# Substitution by substitution: a minibinder for a beetle ERAP1-like protein

Our target is the ERAP1-like C-terminal domain-containing protein from Callosobruchus maculatus.

Here is the target sequence: MEELRLIISNYEYSGLYDNFILKLVKPMFHDLGTEQRPYDTQNEKLLRLHVVTAACRLRYGRCITWAREQYYQWMHEIDPDTRNPISIDYRFIAQCTAIRAGGPYEWDFLWNRTLSEKISPVDLQTAYLSLG

And here is our starting minibinder: MDFEKMTLDELVDYLARFGGPRFRELVEEVYRENPGASPAEFARRIHDAAARMPNMEAYNMELIEEIAEELEAAEEEQ

Predicted complex (target, then binder):
């Protein structure tokens, strides 16, 4: 494993490694979904979070569209500076993914939240990290 | 998201809004040309058209391929 990893990682095989990981993540993503469940154990909640985070970072299309849908819901809130409907556990990965896969409209929306006097310090930090 | 339960119009709206900025124009163009297509036929046509575009992002190709396969499988079950 180490010798094969060394050969692959030095070169053009970076994407091959990501594709291998994605093949492992896709079945877990389909099984776990993106919806939090009220009776999940703490371990199940953490597993779902890790799987969604990994899927979105690897640019799995269903994860990207989920993140964009979450972000769209926030963009259409009446008062988005005081209400963010994105679950706190997924907020960073959803916002980061939506910015990376989006355009100027998504970027300007998030930037405008950082100018608000009403945004919480935690949400402000999350917004800055998602913009970076 | 349960694409099997979507009407064609719902699928078009979803993909145009959430599939990504570059994907929107393709989706709208294919819908204009194929207003009577089933959702499975539509998804397959999007996939085939996207595959001919050199600038289409990989995540869009993966997304539409998976949707087309799921919808085609659902039609065969019926």

Every structure and binding outcome we discuss comes from computation rather than experiment.

## P21→W

We begin in a binder loop, where P21→W trades a rigid proline for a large aromatic ring. The starting design, our current lead, cannot be placed reliably on the target, so we cannot say what the proline touches.

According to the prediction, the substitution makes the binder about as good at holding the target as before. W21 rests against the target's G103 and P104, but finding somewhere to put a ring is apparently not enough. We keep the starting design.

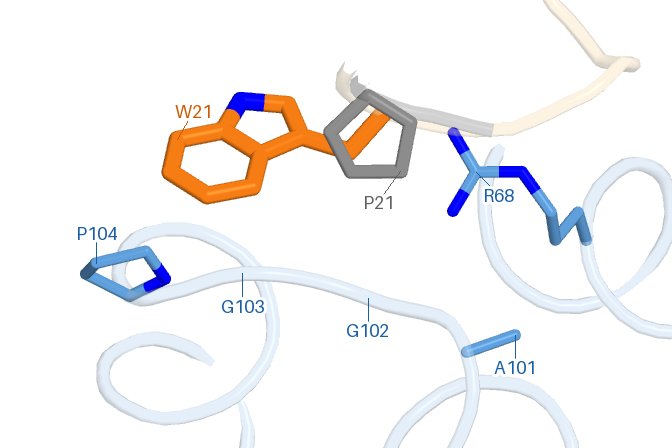
P21→W near target R68 and A101 through P104, with the old side chain in gray, the new one in orange and target residues in blue. The close-ups each come from a single predicted structure, whose polar contacts are dashed; only those that persist from model to model count as bonds in the text.

## E57→T and E66→Q

Now we neutralize two binder glutamates, with E57→T in a loop and E66→Q in helix 4. Neither has a known partner in the starting design.

The sequence containing both is predicted to bind more loosely, and we set it aside. Its placement remains uncertain. Negative charge may be useful here, but we have no contacts to support that reading.

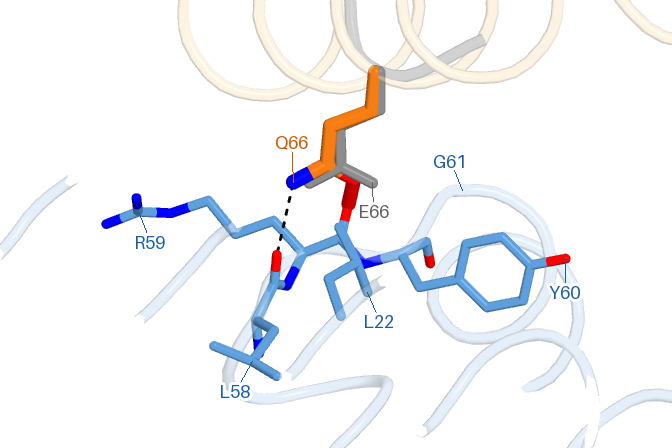
E66→Q near target L22, L58, R59, Y60 and G61, with the old binder laid onto the new pose.

## Y59→M and E70→Q

In the binder's helix 4, Y59→M replaces a ring with a flexible chain, and E70→Q removes a charge. Again, the original contacts are unknown.

The computed verdict is that binding worsens. No trustworthy arrangement of the two proteins emerges, and we cannot divide the blame between ring and charge.

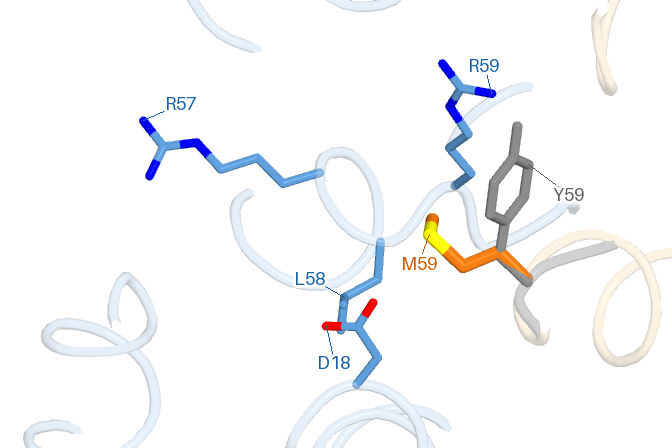
Y59→M near target D18, R57, L58 and R59, with the old binder superimposed on the new pose.

## F18→Y and E66→V

F18→Y adds a hydroxyl to a ring in the binder's helix 1, while E66→V puts a branched hydrophobic residue in helix 4. We have no reliable contacts for either original residue.

The pair leaves the predicted hold looser than the current lead's, with the binding site still unresolved. Valine generally suits helices less well than glutamate, which could contribute, but this variant does not separate the two substitutions.

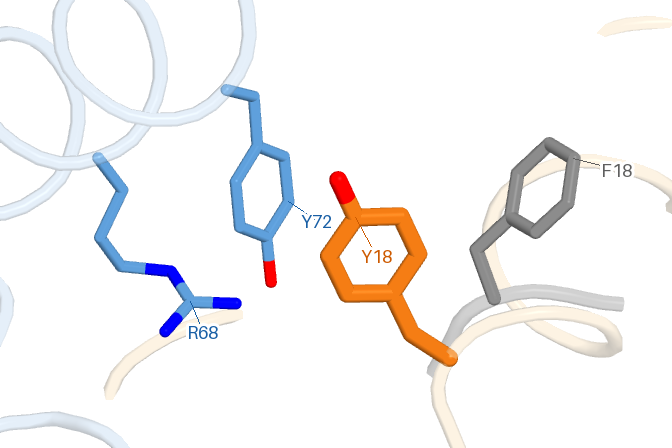
F18→Y near target R68 and Y72, with the old binder laid onto the new pose.

## R17→K, E57→K and Y59→E

Here we rearrange the binder's charges at positions whose partners are undetermined. R17→K keeps a positive charge in helix 1, E57→K reverses a loop charge, and Y59→E turns an aromatic residue into an acid.

When binding is modelled, the combination hurts. The variant has no dependable placement, so contacts cannot tell us why.

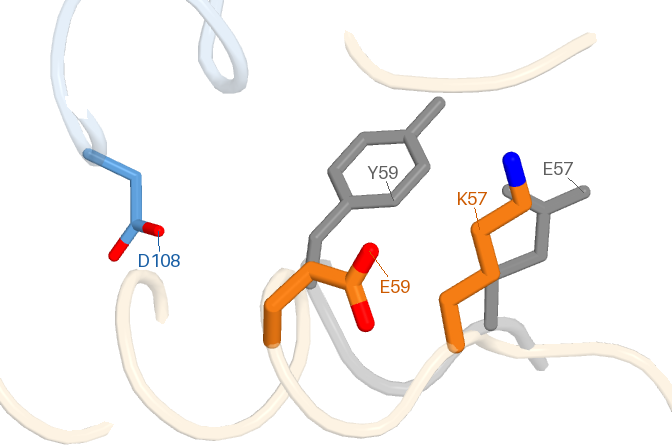
Y59→E and E57→K with target D108, the old binder overlaid on the new pose.

## G20→I and E70→M

G20→I adds bulk to the loop after the binder's helix 1, and E70→M makes a helix 4 position hydrophobic. What the old residues touch is unclear.

The prediction is that these substitutions make the binder worse at holding the target. We still cannot locate an interface. Lost loop flexibility and lost charge are both possible causes.

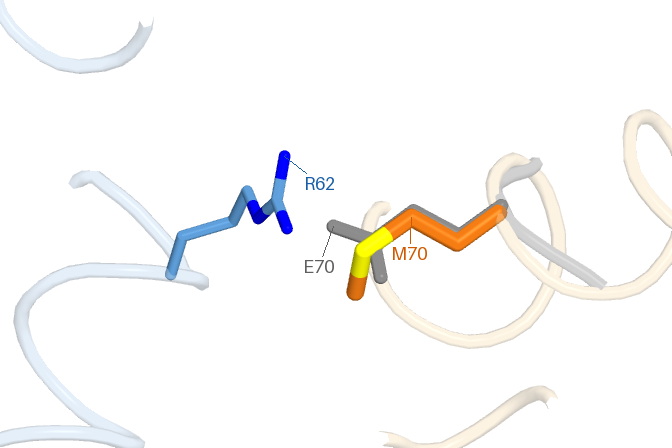
E70→M near target R62, with the old binder laid onto the new pose.

## G20→V and E57→Q

Next come two binder loop positions, also without assigned partners. G20→V introduces a branched side chain, and E57→Q swaps an acid for an amide of similar size.

This sequence is expected to bind more loosely, and its position on the target stays in doubt. Glycine may allow a turn that both valine and isoleucine resist, although each of those variants also loses a glutamate.

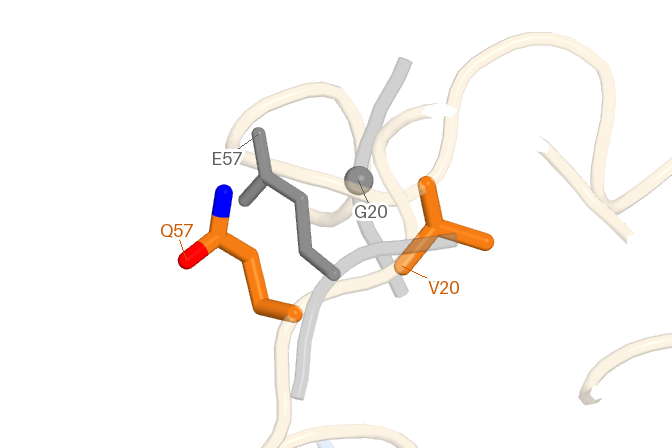
E57→Q and G20→V, with the old binder overlaid on the new pose and no target residue close enough to draw.

## Y14→G and E66→W

Y14→G strips a ring from the binder's helix 1, while E66→W adds one to helix 4. We are still working from the starting design and its unknown contacts.

Our predicted verdict is weaker binding. There is no credible complex to inspect, though glycine can destabilize a helix, and the acid at position 66 is gone once more.

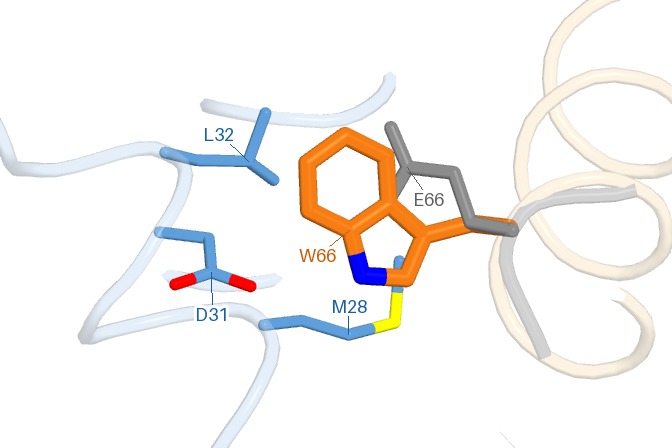
E66→W near target M28, D31 and L32, with the old binder superimposed on the new pose.

## M56→L and Y59→W

M56→L exchanges one hydrophobic residue for another in a binder loop, and Y59→W enlarges the nearby ring in helix 4. Neither old residue has contacts we can trust.

Together they leave the predicted hold far tighter, and this variant becomes the current lead. Now we can see an interface: W59 lies against I64 and T65 on a target helix, while L56 makes no lasting contact. Tryptophan's broad face probably covers the nonpolar parts of those side chains well. That makes it the likelier contributor, although the substitutions arrive together.

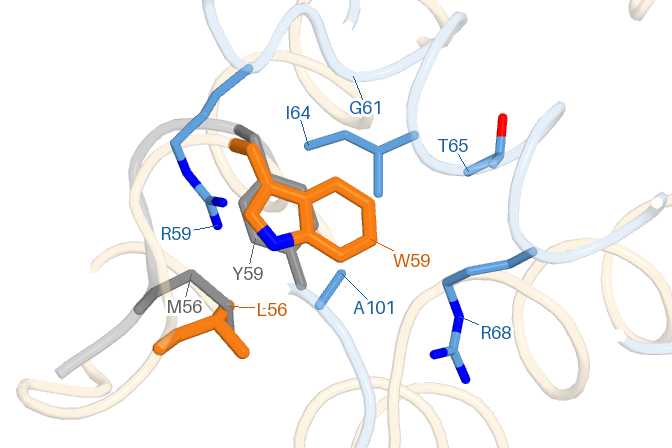
Y59→W and M56→L with target R59, G61, I64, T65, R68 and A101.

## E57→L

In the current lead, the binder's loop residue E57 forms a salt bridge with the target's R59. E57→L replaces that acid with a hydrocarbon side chain.

Evaluated computationally, the substitution hurts binding badly, and the binder no longer has a clear placement. Leucine cannot pair with arginine's charge, so the salt bridge probably helps position the binder. The earlier threonine, lysine and glutamine variants are consistent with this. We keep E57.

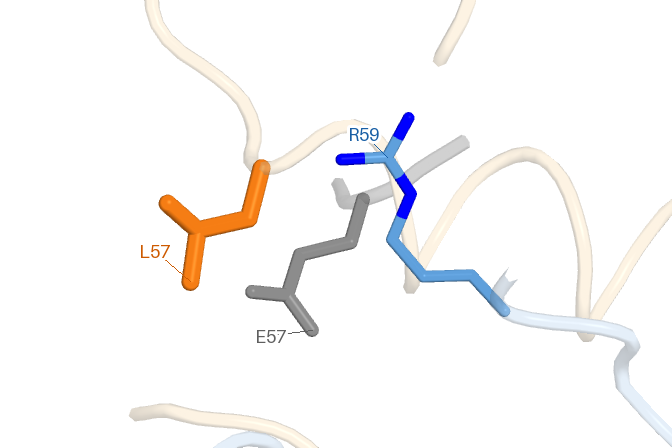
E57→L beside target R59.

## W59→L

The binder's W59 sits against the target's I64 and T65. W59→L keeps the position hydrophobic with a smaller, nonaromatic side chain.

According to the prediction, this makes the binder far worse at holding the target, and the defined interface disappears. Because the substitution comes alone, we can say that tryptophan matters in this lead. Its size and flat shape seem to supply something that hydrophobicity alone does not, so W59 stays.

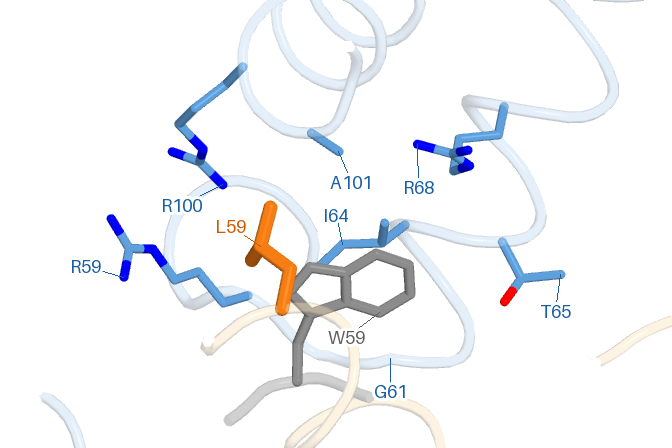
W59→L with target R59, G61, I64, T65, R68, R100 and A101.

## E66→I

Further along helix 4, the binder's E66 hydrogen bonds to the target's Y60, forms a salt bridge with R62, and nestles against both. We try E66→I.

The sequence containing isoleucine is predicted to bind far more loosely, with no reliable docking position. Isoleucine can supply neither polar interaction, which probably explains the loss. Glutamine, valine and tryptophan, tried earlier in combinations, also lack the charge. We retain E66.

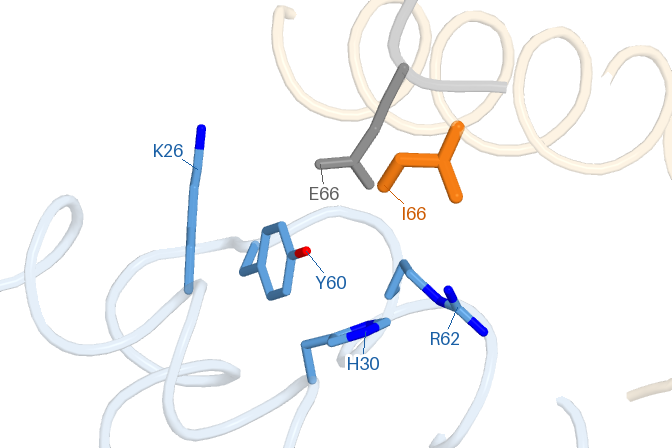
E66→I with target K26, H30, Y60 and R62.

## N60→Q

The binder's N60, in helix 4, has no persistent contact with the target. N60→Q lengthens its side chain by one carbon.

The computed verdict is improved binding, and we carry the substitution forward. Q60 makes no steady contact either, and neighboring W59 actually stops packing against the target's T65. The contacts therefore do not explain the gain. Glutamine favors helices more than asparagine does, so it may steady this part of the binder.

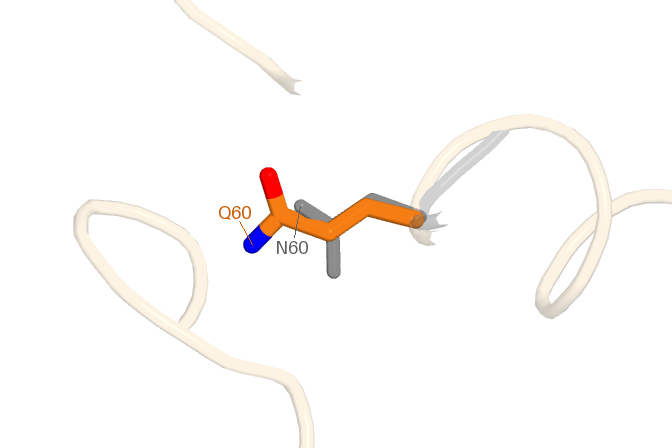
N60→Q, with no target residue close enough to draw.

## R24→G and M61→V

R24→G removes a long, charged side chain from the binder's helix 2, and M61→V shortens one in helix 4. Neither old residue consistently touches the target.

The pair leaves the modelled hold tighter, so both join the current lead. Neither new residue engages the target, and neither is a natural choice for stabilizing a helix. A subtle adjustment of the fold is conceivable, but the contacts offer no explanation.

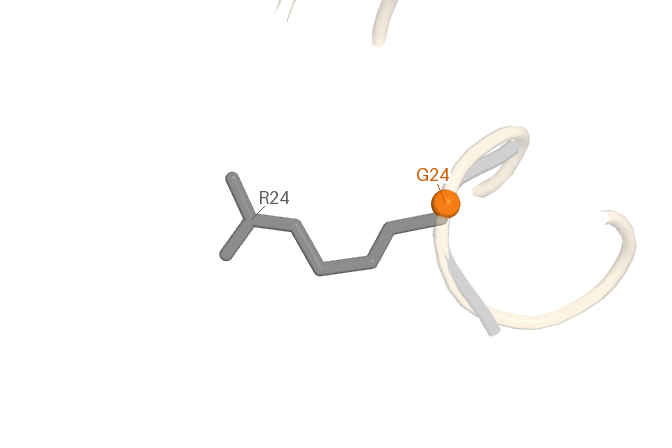
R24→G, with no target residue near enough to show.

## F3→W and F18→K

The binder's F3, in a loop, leans on the target's R62. Its F18, in helix 1, packs against target R68, E69 and Y72 and makes a backbone hydrogen bond to R68. F3→W enlarges the first ring, while F18→K replaces the second with a flexible, charged chain.

When we model binding, the pair does severe harm, and the placement becomes uncertain. Lysine might seem a good partner for the target's E69, but it offers no flat packing surface. Tryptophan could also fit poorly beside R62. We adopt neither.

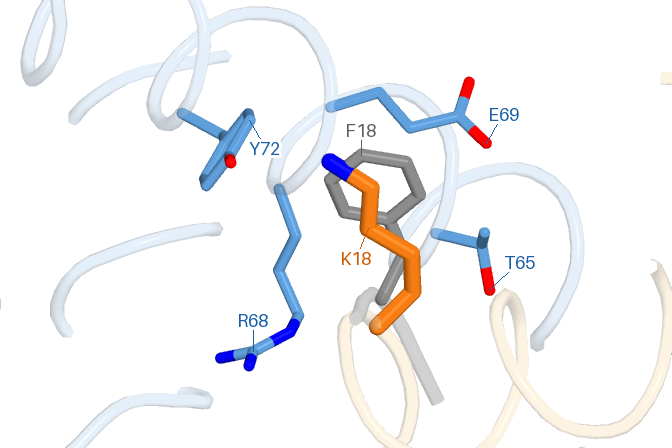
F18→K with target T65, R68, E69 and Y72.

## F3→L and F18→H

We return to the same binder phenylalanines, one against target R62 and the other against R68, E69 and Y72. This time we try F3→L and F18→H.

The prediction makes this binder far worse at holding the target, so the lead stands. L3 only grazes R62. H18 keeps the backbone hydrogen bond to R68 and meets T65, E69 and Y72, but the binder's Y14 loses its packing against T65. Smaller side chains may leave this region less well covered, though we cannot tell which substitution costs more.

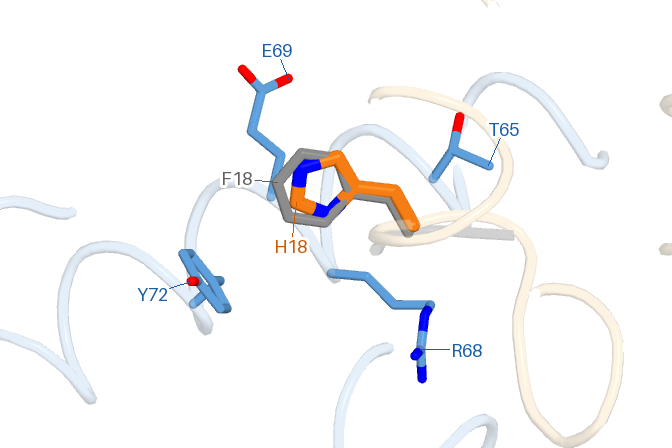
F18→H with target T65, R68, E69 and Y72.

## E4→R, F18→Y and F42→L

E4→R reverses a charge in the binder's opening loop, and F42→L trims a side chain in helix 3. Neither position has a steady target partner. F18→Y adds a hydroxyl to the ring lying against target R68, E69 and Y72.

The sequence containing all three is predicted to bind more tightly and becomes the current lead. Y18 packs against T65, E69 and Y72 while preserving the backbone hydrogen bond to R68. R4 and L42 form no lasting target contacts. Elsewhere, binder M1 gains a backbone hydrogen bond to target R62, and binder E66 gains a salt bridge with target K26.

Tyrosine plausibly suits this partly polar patch, but we cannot credit it alone. Remember that F18→Y, paired with E66→V in the starting design, was part of a variant that fared worse.

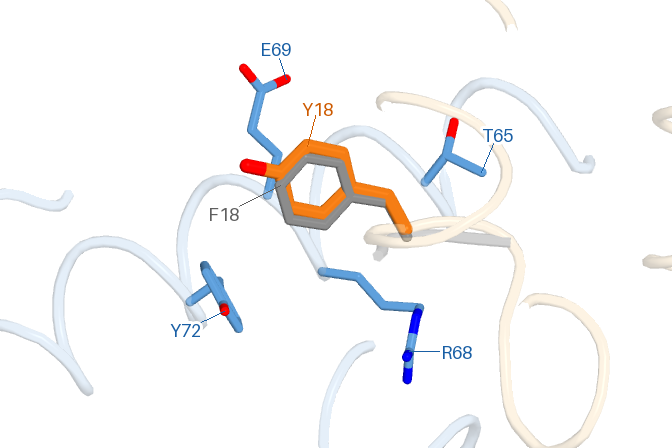
F18→Y with target T65, R68, E69 and Y72.

## Y18→F and G19→I

In the binder's helix 1, Y18 lies against target T65, E69 and Y72 and bonds to R68, while G19 just brushes T65 and R68. Y18→F removes the hydroxyl, and G19→I adds bulk next door.

These substitutions leave the predicted hold far looser, and we discard them. F18 packs against T65, R68 and E69, without the Y72 contact or the backbone hydrogen bond, and I19 finds no steady partner. Binder E62 gains a salt bridge with target K26 and contact with Y60, but binder L63 loses contact with target R62.

This looks like a shift across the interface. Since earlier leads accommodate F18, I suspect the bulky isoleucine, although its effect is not isolated.

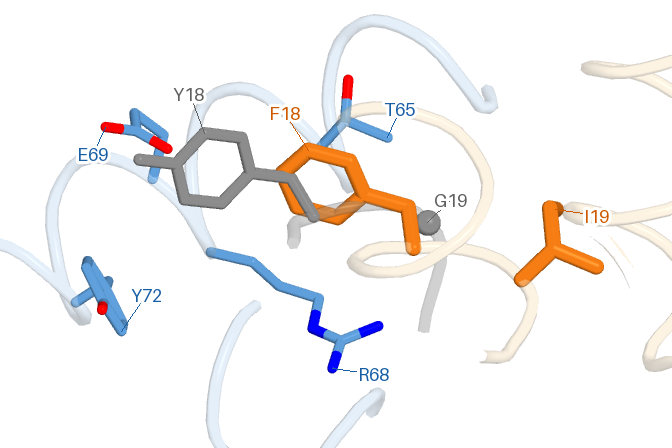
Y18→F and G19→I with target T65, R68, E69 and Y72.

## E4→R, F18→Y, R24→G, F42→L, M56→L, Y59→W, N60→Q and M61→V together

Our best design overall carries these substitutions. It has a confidently modelled interface and is predicted to bind far better than the starting design.

Here is its sequence: MDFRKMTLDELVDYLARYGGPRFGELVEEVYRENPGASPAELARRIHDAAARMPNLEAWQVELIEEIAEELEAAEEEQ

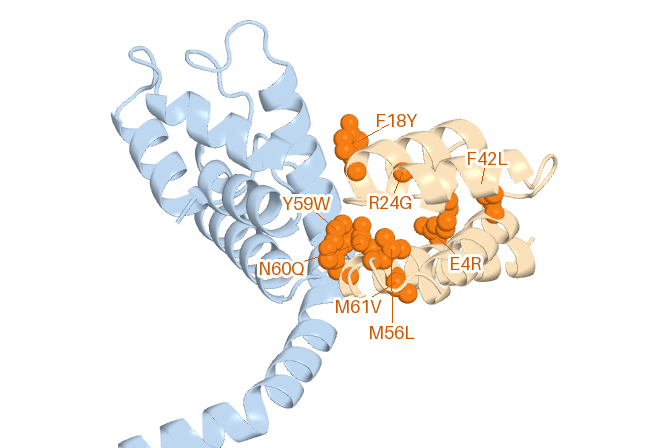
The whole final complex, with the target in pale blue, the binder in pale orange and side chains that differ from the start as orange spheres.

So what does this target want? The predictions favor aromatic side chains along the target helix running from G61 to Y72. Binder W59 covers G61 and I64, with L63 nearby against G61 and R62. Binder Y14 packs against T65 and hydrogen bonds to it, while Y18 reaches T65, E69 and Y72 and makes the backbone bond to R68. Phenylalanine also serves at position 18 in earlier leads.

Around that packing, the predictions favor acids facing the target's positive charges. Binder E66 pairs with K26 and R62 and hydrogen bonds to Y60, and binder E70 also pairs with R62. That same arginine receives packing from binder F3 and a backbone hydrogen bond from M1. Binder E57 is worth keeping too, although its salt bridge with target R59, seen in an earlier lead, is not among the final design's main contacts.

The clearest things to avoid are hydrophobic replacements for binder E57 or E66 and a smaller, nonaromatic residue in place of W59. With less certainty, because those substitutions come in combinations, the predictions also disfavor bulk at G19 or G20, lysine or histidine at position 18, and replacing F3, Y14 or E70. Positions outside the interface can help, as Q60 shows, but the predictions favor exploring them with the aromatic contacts and charge pairs kept in place.